Recognition of a SnoaL-like protein by an antibody Fv

An aspartate projects from a loop of the target, a bacterial SnoaL-like domain-containing protein, and meets an arginine and a histidine from the heavy chain of an antibody Fv. All structures and outcomes here are computed predictions, not laboratory measurements.

Target sequence: MDVRATIDTYLRAWMQQDPDLIVTIFTDDATYHERVLQEPIRTRAGIRDYWRTKVVEGQADIDARLLNLYTATDGTTVIAEWEATFDDRVQGQRKRMREVAILEFAGEQIASLREYWASDVIG

Starting Fv: VH: QVQLVQSGAEVKKPGASVKVSCKASGYTFTEYAIHWVRQAPGQGLEWMGRIFALSGLAKYAPRLQDRVTMTRDTSTSTVYMELSSLRSEDTAVYYCARMTAFGRSYWGQGTTVTVSS VL: DVVMTQSPLSLPVTLGQPASISCKSSQSLLSPKVPNQLNWFQQRPGQSPRRLIYWASKRVSGVPDRFSGSGSGTDFTLKISRVEAEDVGVYYCMQDLYLPYTFGQGTRLEIK

Modelled complex:
Amino acid sequence: MDVRATIDTYLRAWMQQDPDLIVTIFTDDATYHERVLQEPIRTRAGIRDYWRTKVVEGQADIDARLLNLYTATDGTTVIAEWEATFDDRVQGQRKRMREVAILEFAGEQIASLREYWASDVIG
Amino acid sequence: QVQLVQSGAEVKKPGASVKVSCKASGYTFTEYAIHWVRQAPGQGLEWMGRIFALSGLAKYAPRLQDRVTMTRDTSTSTVYMELSSLRSEDTAVYYCARMTAFGRSYWGQGTTVTVSS
Amino acid sequence: DVVMTQSPLSLPVTLGQPASISCKSSQSLLSPKVPNQLNWFQQRPGQSPRRLIYWASKRVSGVPDRFSGSGSGTDFTLKISRVEAEDVGVYYCMQDLYLPYTFGQGTRLEIK
Repeated sequence: MDVRATIDTYLRAWMQQDPDLIVTIFTDDATYHERVLQEPIRTRAGIRDYWRTKVVEGQADIDARLLNLYTATDGTTVIAEWEATFDDRVQGQRKRMREVAILEFAGEQIASLREYWASDVIG
Repeated sequence: QVQLVQSGAEVKKPGASVKVSCKASGYTFTEYAIHWVRQAPGQGLEWMGRIFALSGLAKYAPRLQDRVTMTRDTSTSTVYMELSSLRSEDTAVYYCARMTAFGRSYWGQGTTVTVSS
Repeated sequence: DVVMTQSPLSLPVTLGQPASISCKSSQSLLSPKVPNQLNWFQQRPGQSPRRLIYWASKRVSGVPDRFSGSGSGTDFTLKISRVEAEDVGVYYCMQDLYLPYTFGQGTRLEIK
């Protein structure tokens, strides 16, 4: 299982603002928990649509870097920590973000993603 | 406060390359992209691409992507734009800019590149 | 590429009179959650460009209120309510929703 390659693809898709690339690393029925206390986004089609609105239209100049990568003892749960800066077009603010993602893999694809993040306004 | 200071004018022959520098100050360099825009004499503005200061990843205008390379040096807070296989139509003023999707934009003073036989 | 088309390309104006510049995009800049990503830049003679307007109608801090922007989707307008001598220069619209970012051809404003 090449977890690092999958995470690198996630960050590349984000920086390229590419909703077609991002869905290739998810399973057909994946859940995407952008806010973990709310209903997840479901399926590749749902994830593509979410990224089209949130990432392609809602953000600009996305610069991201992986900080840390951990594999849980179950061998299929991965914890990734990354940083990013981007323009938030909805709020009109440049933001700095630090995020931890908990990813559950099925083979080389992500079956479940949960995001935990903090952000500051920088501009 | 925010300043972008570019390297001096260049005169080049067709087929050569040029590398223009843009030194940033007055803000945290790794938190913003730098864009490059050029302007041929008497002509309008053309977006060439942008580089992310932290990751070093760049995105280029498709028309230029086979000839342009953008790099950065975080230790000197400097961005570089290199354009290869120069042609006479590449004669232009080259600007670096820190601009986000909103608010004030910050521009370098421009670097004149002249391509002539 | 999104093509941005400005008119007029040359705009001679009497000092103190209004000026109006049109910009059309080849595809809509509308998005359900995002303001129109349409900008107006001014370039005075011998100077670097500066942004005057973003989101079609929001004035950058420090830009005089005689400058205003309007429009949505594909049709946008920059207006100067009373042209002053310092307004001489070239005005560009620019879209920054879709890569590559693209500028209009520019409108040269001159005092008659």

Binder residues carry the prefix H: (heavy chain) or L: (light chain), and target residues carry none. Numbering is sequential along each chain.

The aspartate, Asp61, forms a salt bridge with H:Arg50 and a hydrogen bond with H:His35. Around it, CDR-H2 meets Met15 and Asp63, CDR-H1 reaches Arg94, CDR-H3 covers Asp87, and the light chain faces Glu57 and Arg89. Each mutant is built on and compared with the reference, the best design so far, initially the starting Fv.

1. H:Leu54Ser leaves the predicted hold on the target about as it was. The leucine in CDR-H2 rests against Arg65 and Glu83. Serine gives up this packing but keeps the backbone hydrogen bond to Asp63, which suggests that the side chain contributes little. Leucine stays.

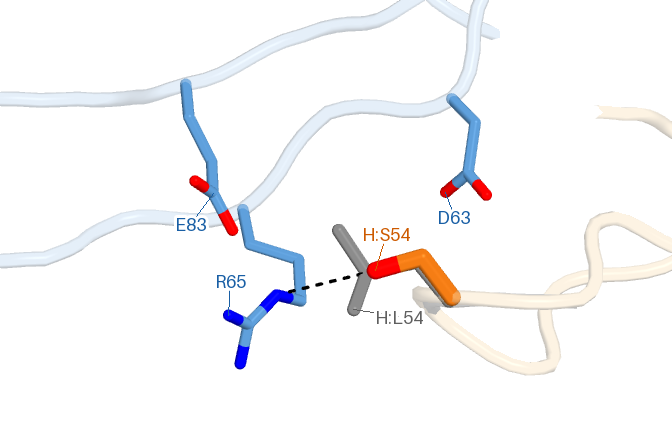
H:Leu54Ser beside Asp63, Arg65 and Glu83, with the old side chain gray, the new one orange and target residues blue. Each close-up shows one of several predicted models, with close polar atoms joined by dashes; only those that persist from model to model count as bonds in the text.

2. With L:Lys33Glu, the Fv is expected to bind about as strongly as the reference. Either side chain at this CDR-L1 position lies against Thr53, and neither forms a salt bridge with the target, which may be why reversing the charge is tolerated. The reference stands.

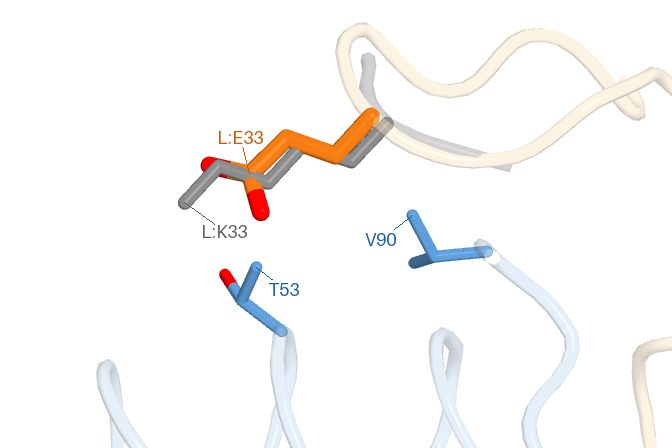
L:Lys33Glu with target residues Thr53 and Val90.

3. For H:Ala101Thr, the model expects binding to rise. The alanine in CDR-H3 touches Asp87 and bonds to it through the backbone. Threonine keeps that bond and adds one from its hydroxyl, a good donor for a carboxylate. This probably explains the gain, although a hydrogen bond also appears between L:Gln37 and Arg89. The mutant becomes the reference.

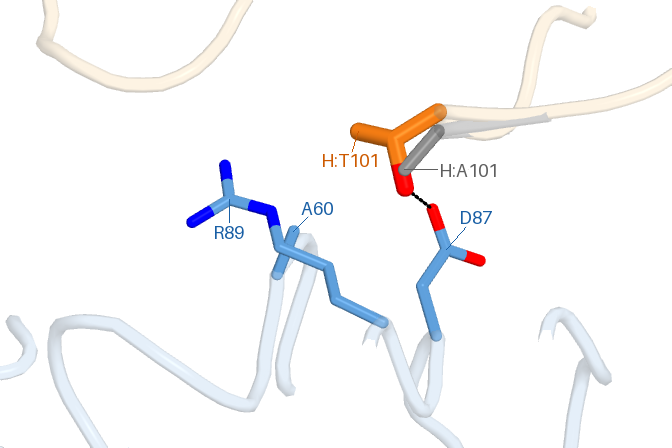
H:Ala101Thr with target residues Ala60, Asp87 and Arg89.

4. H:Ala53Ile + L:Ser31Val is predicted to benefit binding. H:Ala53 only grazes Asp63, whereas the isoleucine makes a backbone hydrogen bond to it. L:Ser31 trades its hydrogen bond to Glu57 for the nonpolar contact of valine, and the backbone of L:Leu97 gains a bond to Arg89. Neither substitution can be credited alone, and both enter the reference.

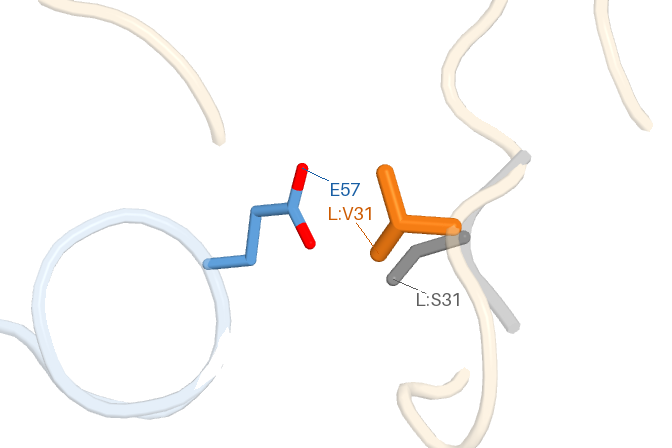
L:Ser31Val with target residue Glu57.

5. H:Tyr32Val loosens the modelled hold on the target. The CDR-H1 tyrosine lies against Arg94 and hydrogen-bonds to the backbone of Ile122. Valine, short and without a hydroxyl, loses the bond and scarcely reaches the arginine. A new contact between H:Phe102 and Gly123 apparently fails to compensate, and tyrosine is retained.

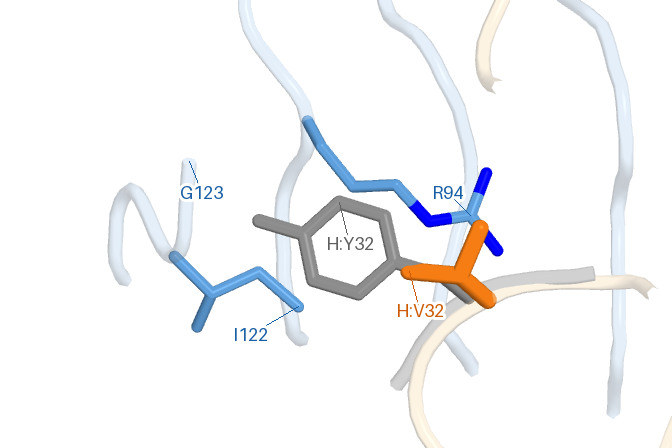
H:Tyr32Val with target residues Arg94, Ile122 and Gly123.

6. Given H:Ser55His, the Fv is expected to bind less strongly. Serine engages Asp63 through both backbone and hydroxyl. Histidine keeps the backbone bond and leans on Met15, but the side-chain bond disappears. A small donor seems to suit this carboxylate better than a ring does, and serine stays.

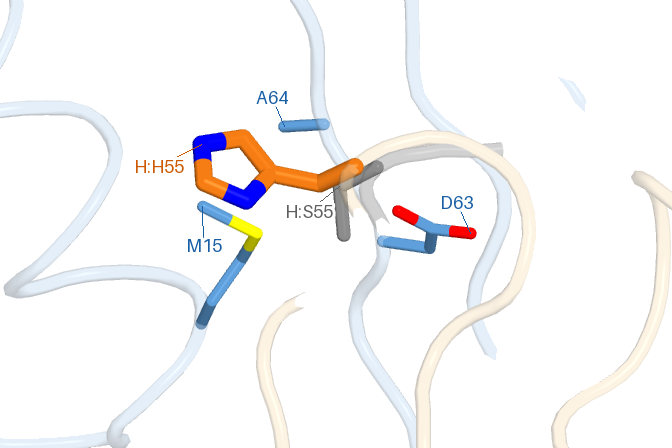
H:Ser55His with target residues Met15, Asp63 and Ala64.

7. For H:Ser55Phe + L:Leu97Asp, predicted binding falls steeply. Phenylalanine, like histidine, meets Met15 and forfeits the hydroxyl bond to Asp63. L:Asp97 forms a salt bridge with Arg89, but the backbone bonds from L:96 and L:97 to that arginine vanish, as does the contact of H:Leu57 with Met15. Either substitution or both may be responsible, and neither is kept.

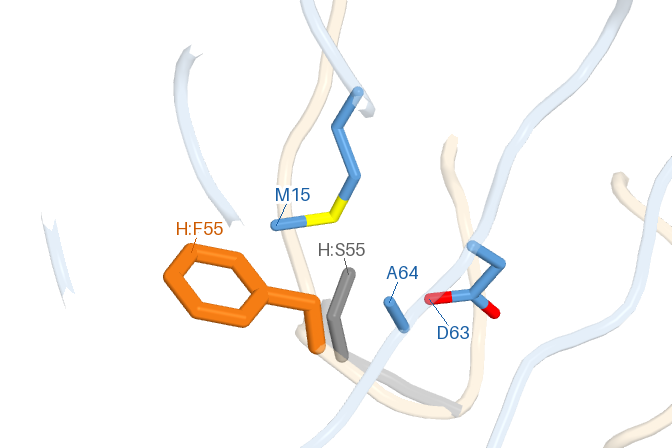
H:Ser55Phe with target residues Met15, Asp63 and Ala64.

8. H:Phe52Leu is predicted to be highly beneficial for binding. Both side chains sit against Met15, Asp61, Ile62 and Asp63, and elsewhere H:Phe102 gains contact with Gly123. These contacts do not explain so large an effect, though the smaller, branched leucine may fit the surface more easily than a flat ring. This mutant is the new reference.

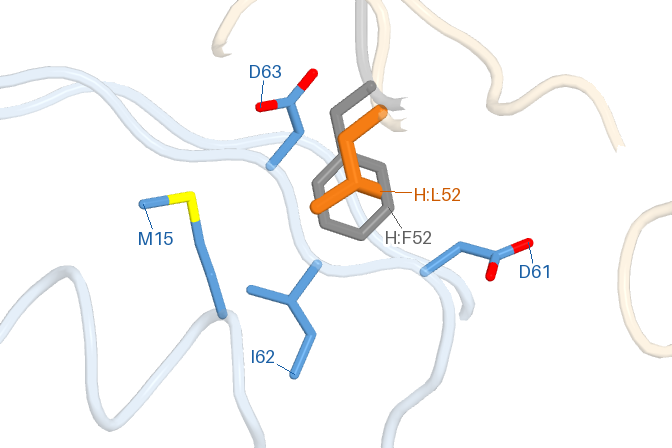
H:Phe52Leu with target residues Met15, Asp61, Ile62 and Asp63.

9. L:Val31Tyr leaves the computed grip essentially unchanged. Tyrosine rests on Glu57 as valine does, while H:Phe102 parts from Gly123. The added bulk finds no new partner and apparently offers nothing, so valine remains.

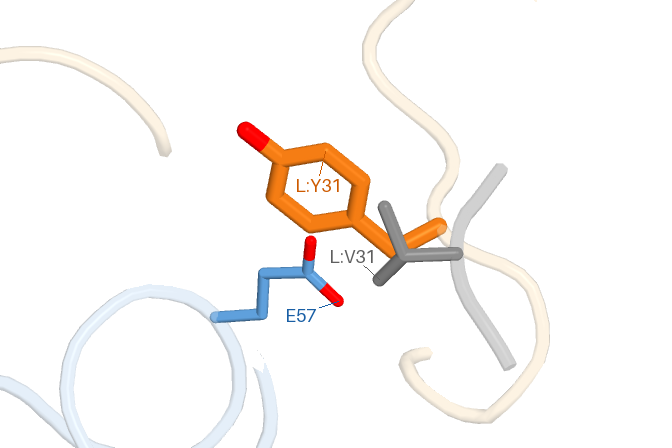
L:Val31Tyr with target residue Glu57.

10. Carrying L:Pro35Ile, the Fv is predicted to bind about as strongly as before. Proline lies at the edge of contact with Arg89. Isoleucine reaches the nonpolar Val90, but L:Val34 loses touch with Arg89 and H:Phe102 with Gly123. Gain and losses may cancel, and proline is kept.

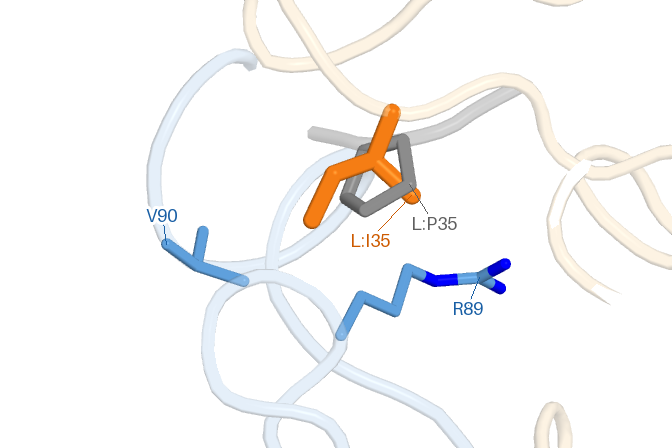
L:Pro35Ile with target residues Arg89 and Val90.

11. For L:Lys33Gly, the model expects binding to hold steady. In the current reference the lysine merely brushes Val90, as does glycine. Together with the glutamate mutant, this suggests a peripheral position. The contact of H:Phe102 with Gly123 again lapses at no evident cost. The reference is unchanged.

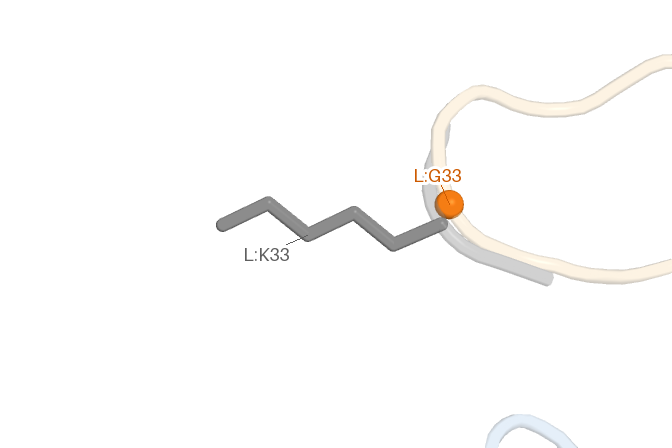
L:Lys33Gly, with no target residue near enough to be drawn.

12. H:Tyr32Lys + L:Val34Tyr is predicted to be detrimental to binding. Lysine still touches Arg94, but loses the bond to Ile122 and brings like charges together. L:Tyr34 exchanges contact with Arg89 for Glu57, Gly58 and Val90, and bonds to the backbone of Thr53. The H:Tyr32Val result makes the heavy-chain change a plausible cause, but the effects cannot be separated here. Both substitutions are dropped.

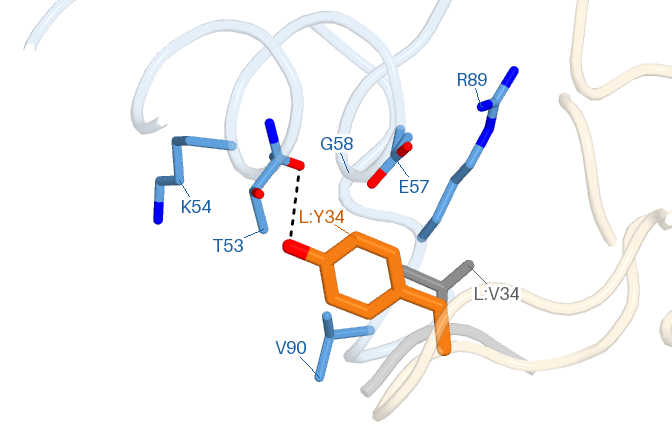
L:Val34Tyr with target residues Thr53, Lys54, Glu57, Gly58, Arg89 and Val90.

13. L:Asp96Asn leaves the predicted hold much as it was. This CDR-L3 residue bonds to Arg89 through its backbone, which asparagine also does, so the negative charge seems dispensable. H:Thr101 also settles against Asp87, without evident benefit. Aspartate stays.

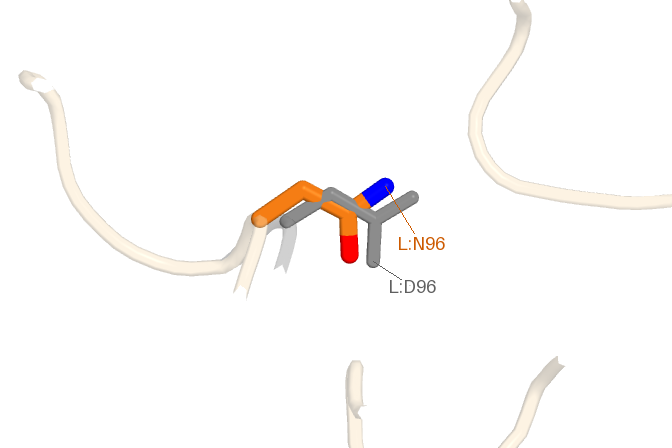
L:Asp96Asn, with no target residue near enough to be drawn.

14. With H:Ala33Tyr, the Fv is expected to bind less strongly. The CDR-H1 alanine sits against Asp61. Tyrosine hydrogen-bonds to Asp61 and Asp87 and touches Arg94, and L:Tyr101 also gains a bond to Asp61, but the bond from H:His35 is lost. The ring probably crowds an arrangement that already suits the aspartate, so a richer set of contacts need not be a better one. Alanine is retained.

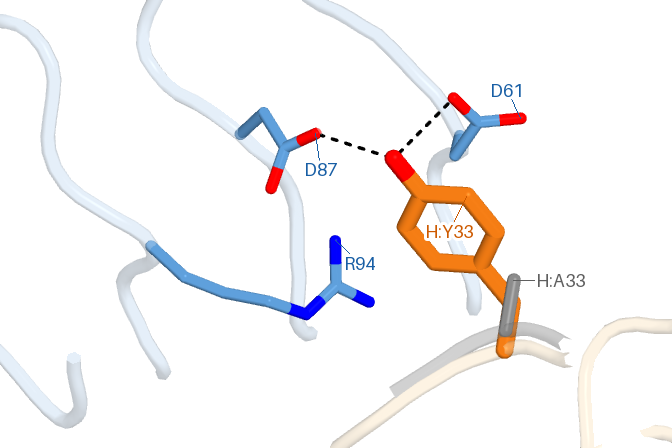
H:Ala33Tyr with target residues Asp61, Asp87 and Arg94.

The highest-ranked design is mutant 8, which carries H:Phe52Leu + H:Ala53Ile + H:Ala101Thr + L:Ser31Val. Its interface is modelled with confidence, and its predicted binding is far better than that of the starting Fv.

Final Fv: VH: QVQLVQSGAEVKKPGASVKVSCKASGYTFTEYAIHWVRQAPGQGLEWMGRILILSGLAKYAPRLQDRVTMTRDTSTSTVYMELSSLRSEDTAVYYCARMTTFGRSYWGQGTTVTVSS VL: DVVMTQSPLSLPVTLGQPASISCKSSQSLLVPKVPNQLNWFQQRPGQSPRRLIYWASKRVSGVPDRFSGSGSGTDFTLKISRVEAEDVGVYYCMQDLYLPYTFGQGTRLEIK

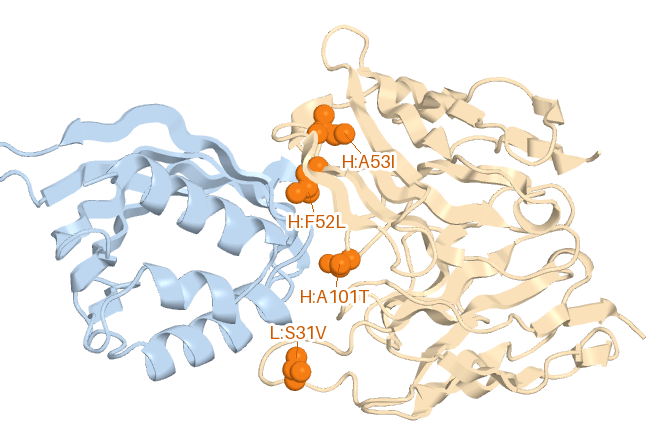
The final complex, with the target pale blue, the binder pale orange and side chains that differ from the start as orange spheres.

The predictions favor a binder that meets the target's aspartates with closely fitted hydrogen-bond donors: H:His35 and H:Arg50 for Asp61, the CDR-H2 backbone and the H:Ser55 hydroxyl for Asp63, and H:Thr101 for Asp87. They prefer leucine to phenylalanine at H:52, and tyrosine at H:32 to span Arg94 and Ile122. H:Ile53 and L:Val31 are favored as a pair. Arg89 is held by L:Gln37 and the CDR-L3 backbone, with no apparent need for an acidic partner.

Positions H:54, L:31, L:33, L:35 and L:96 tolerate the single substitutions tried. The changes to avoid are rings at H:33 or H:55 and removal of the H:32 tyrosine, each of which costs an existing hydrogen bond in the models.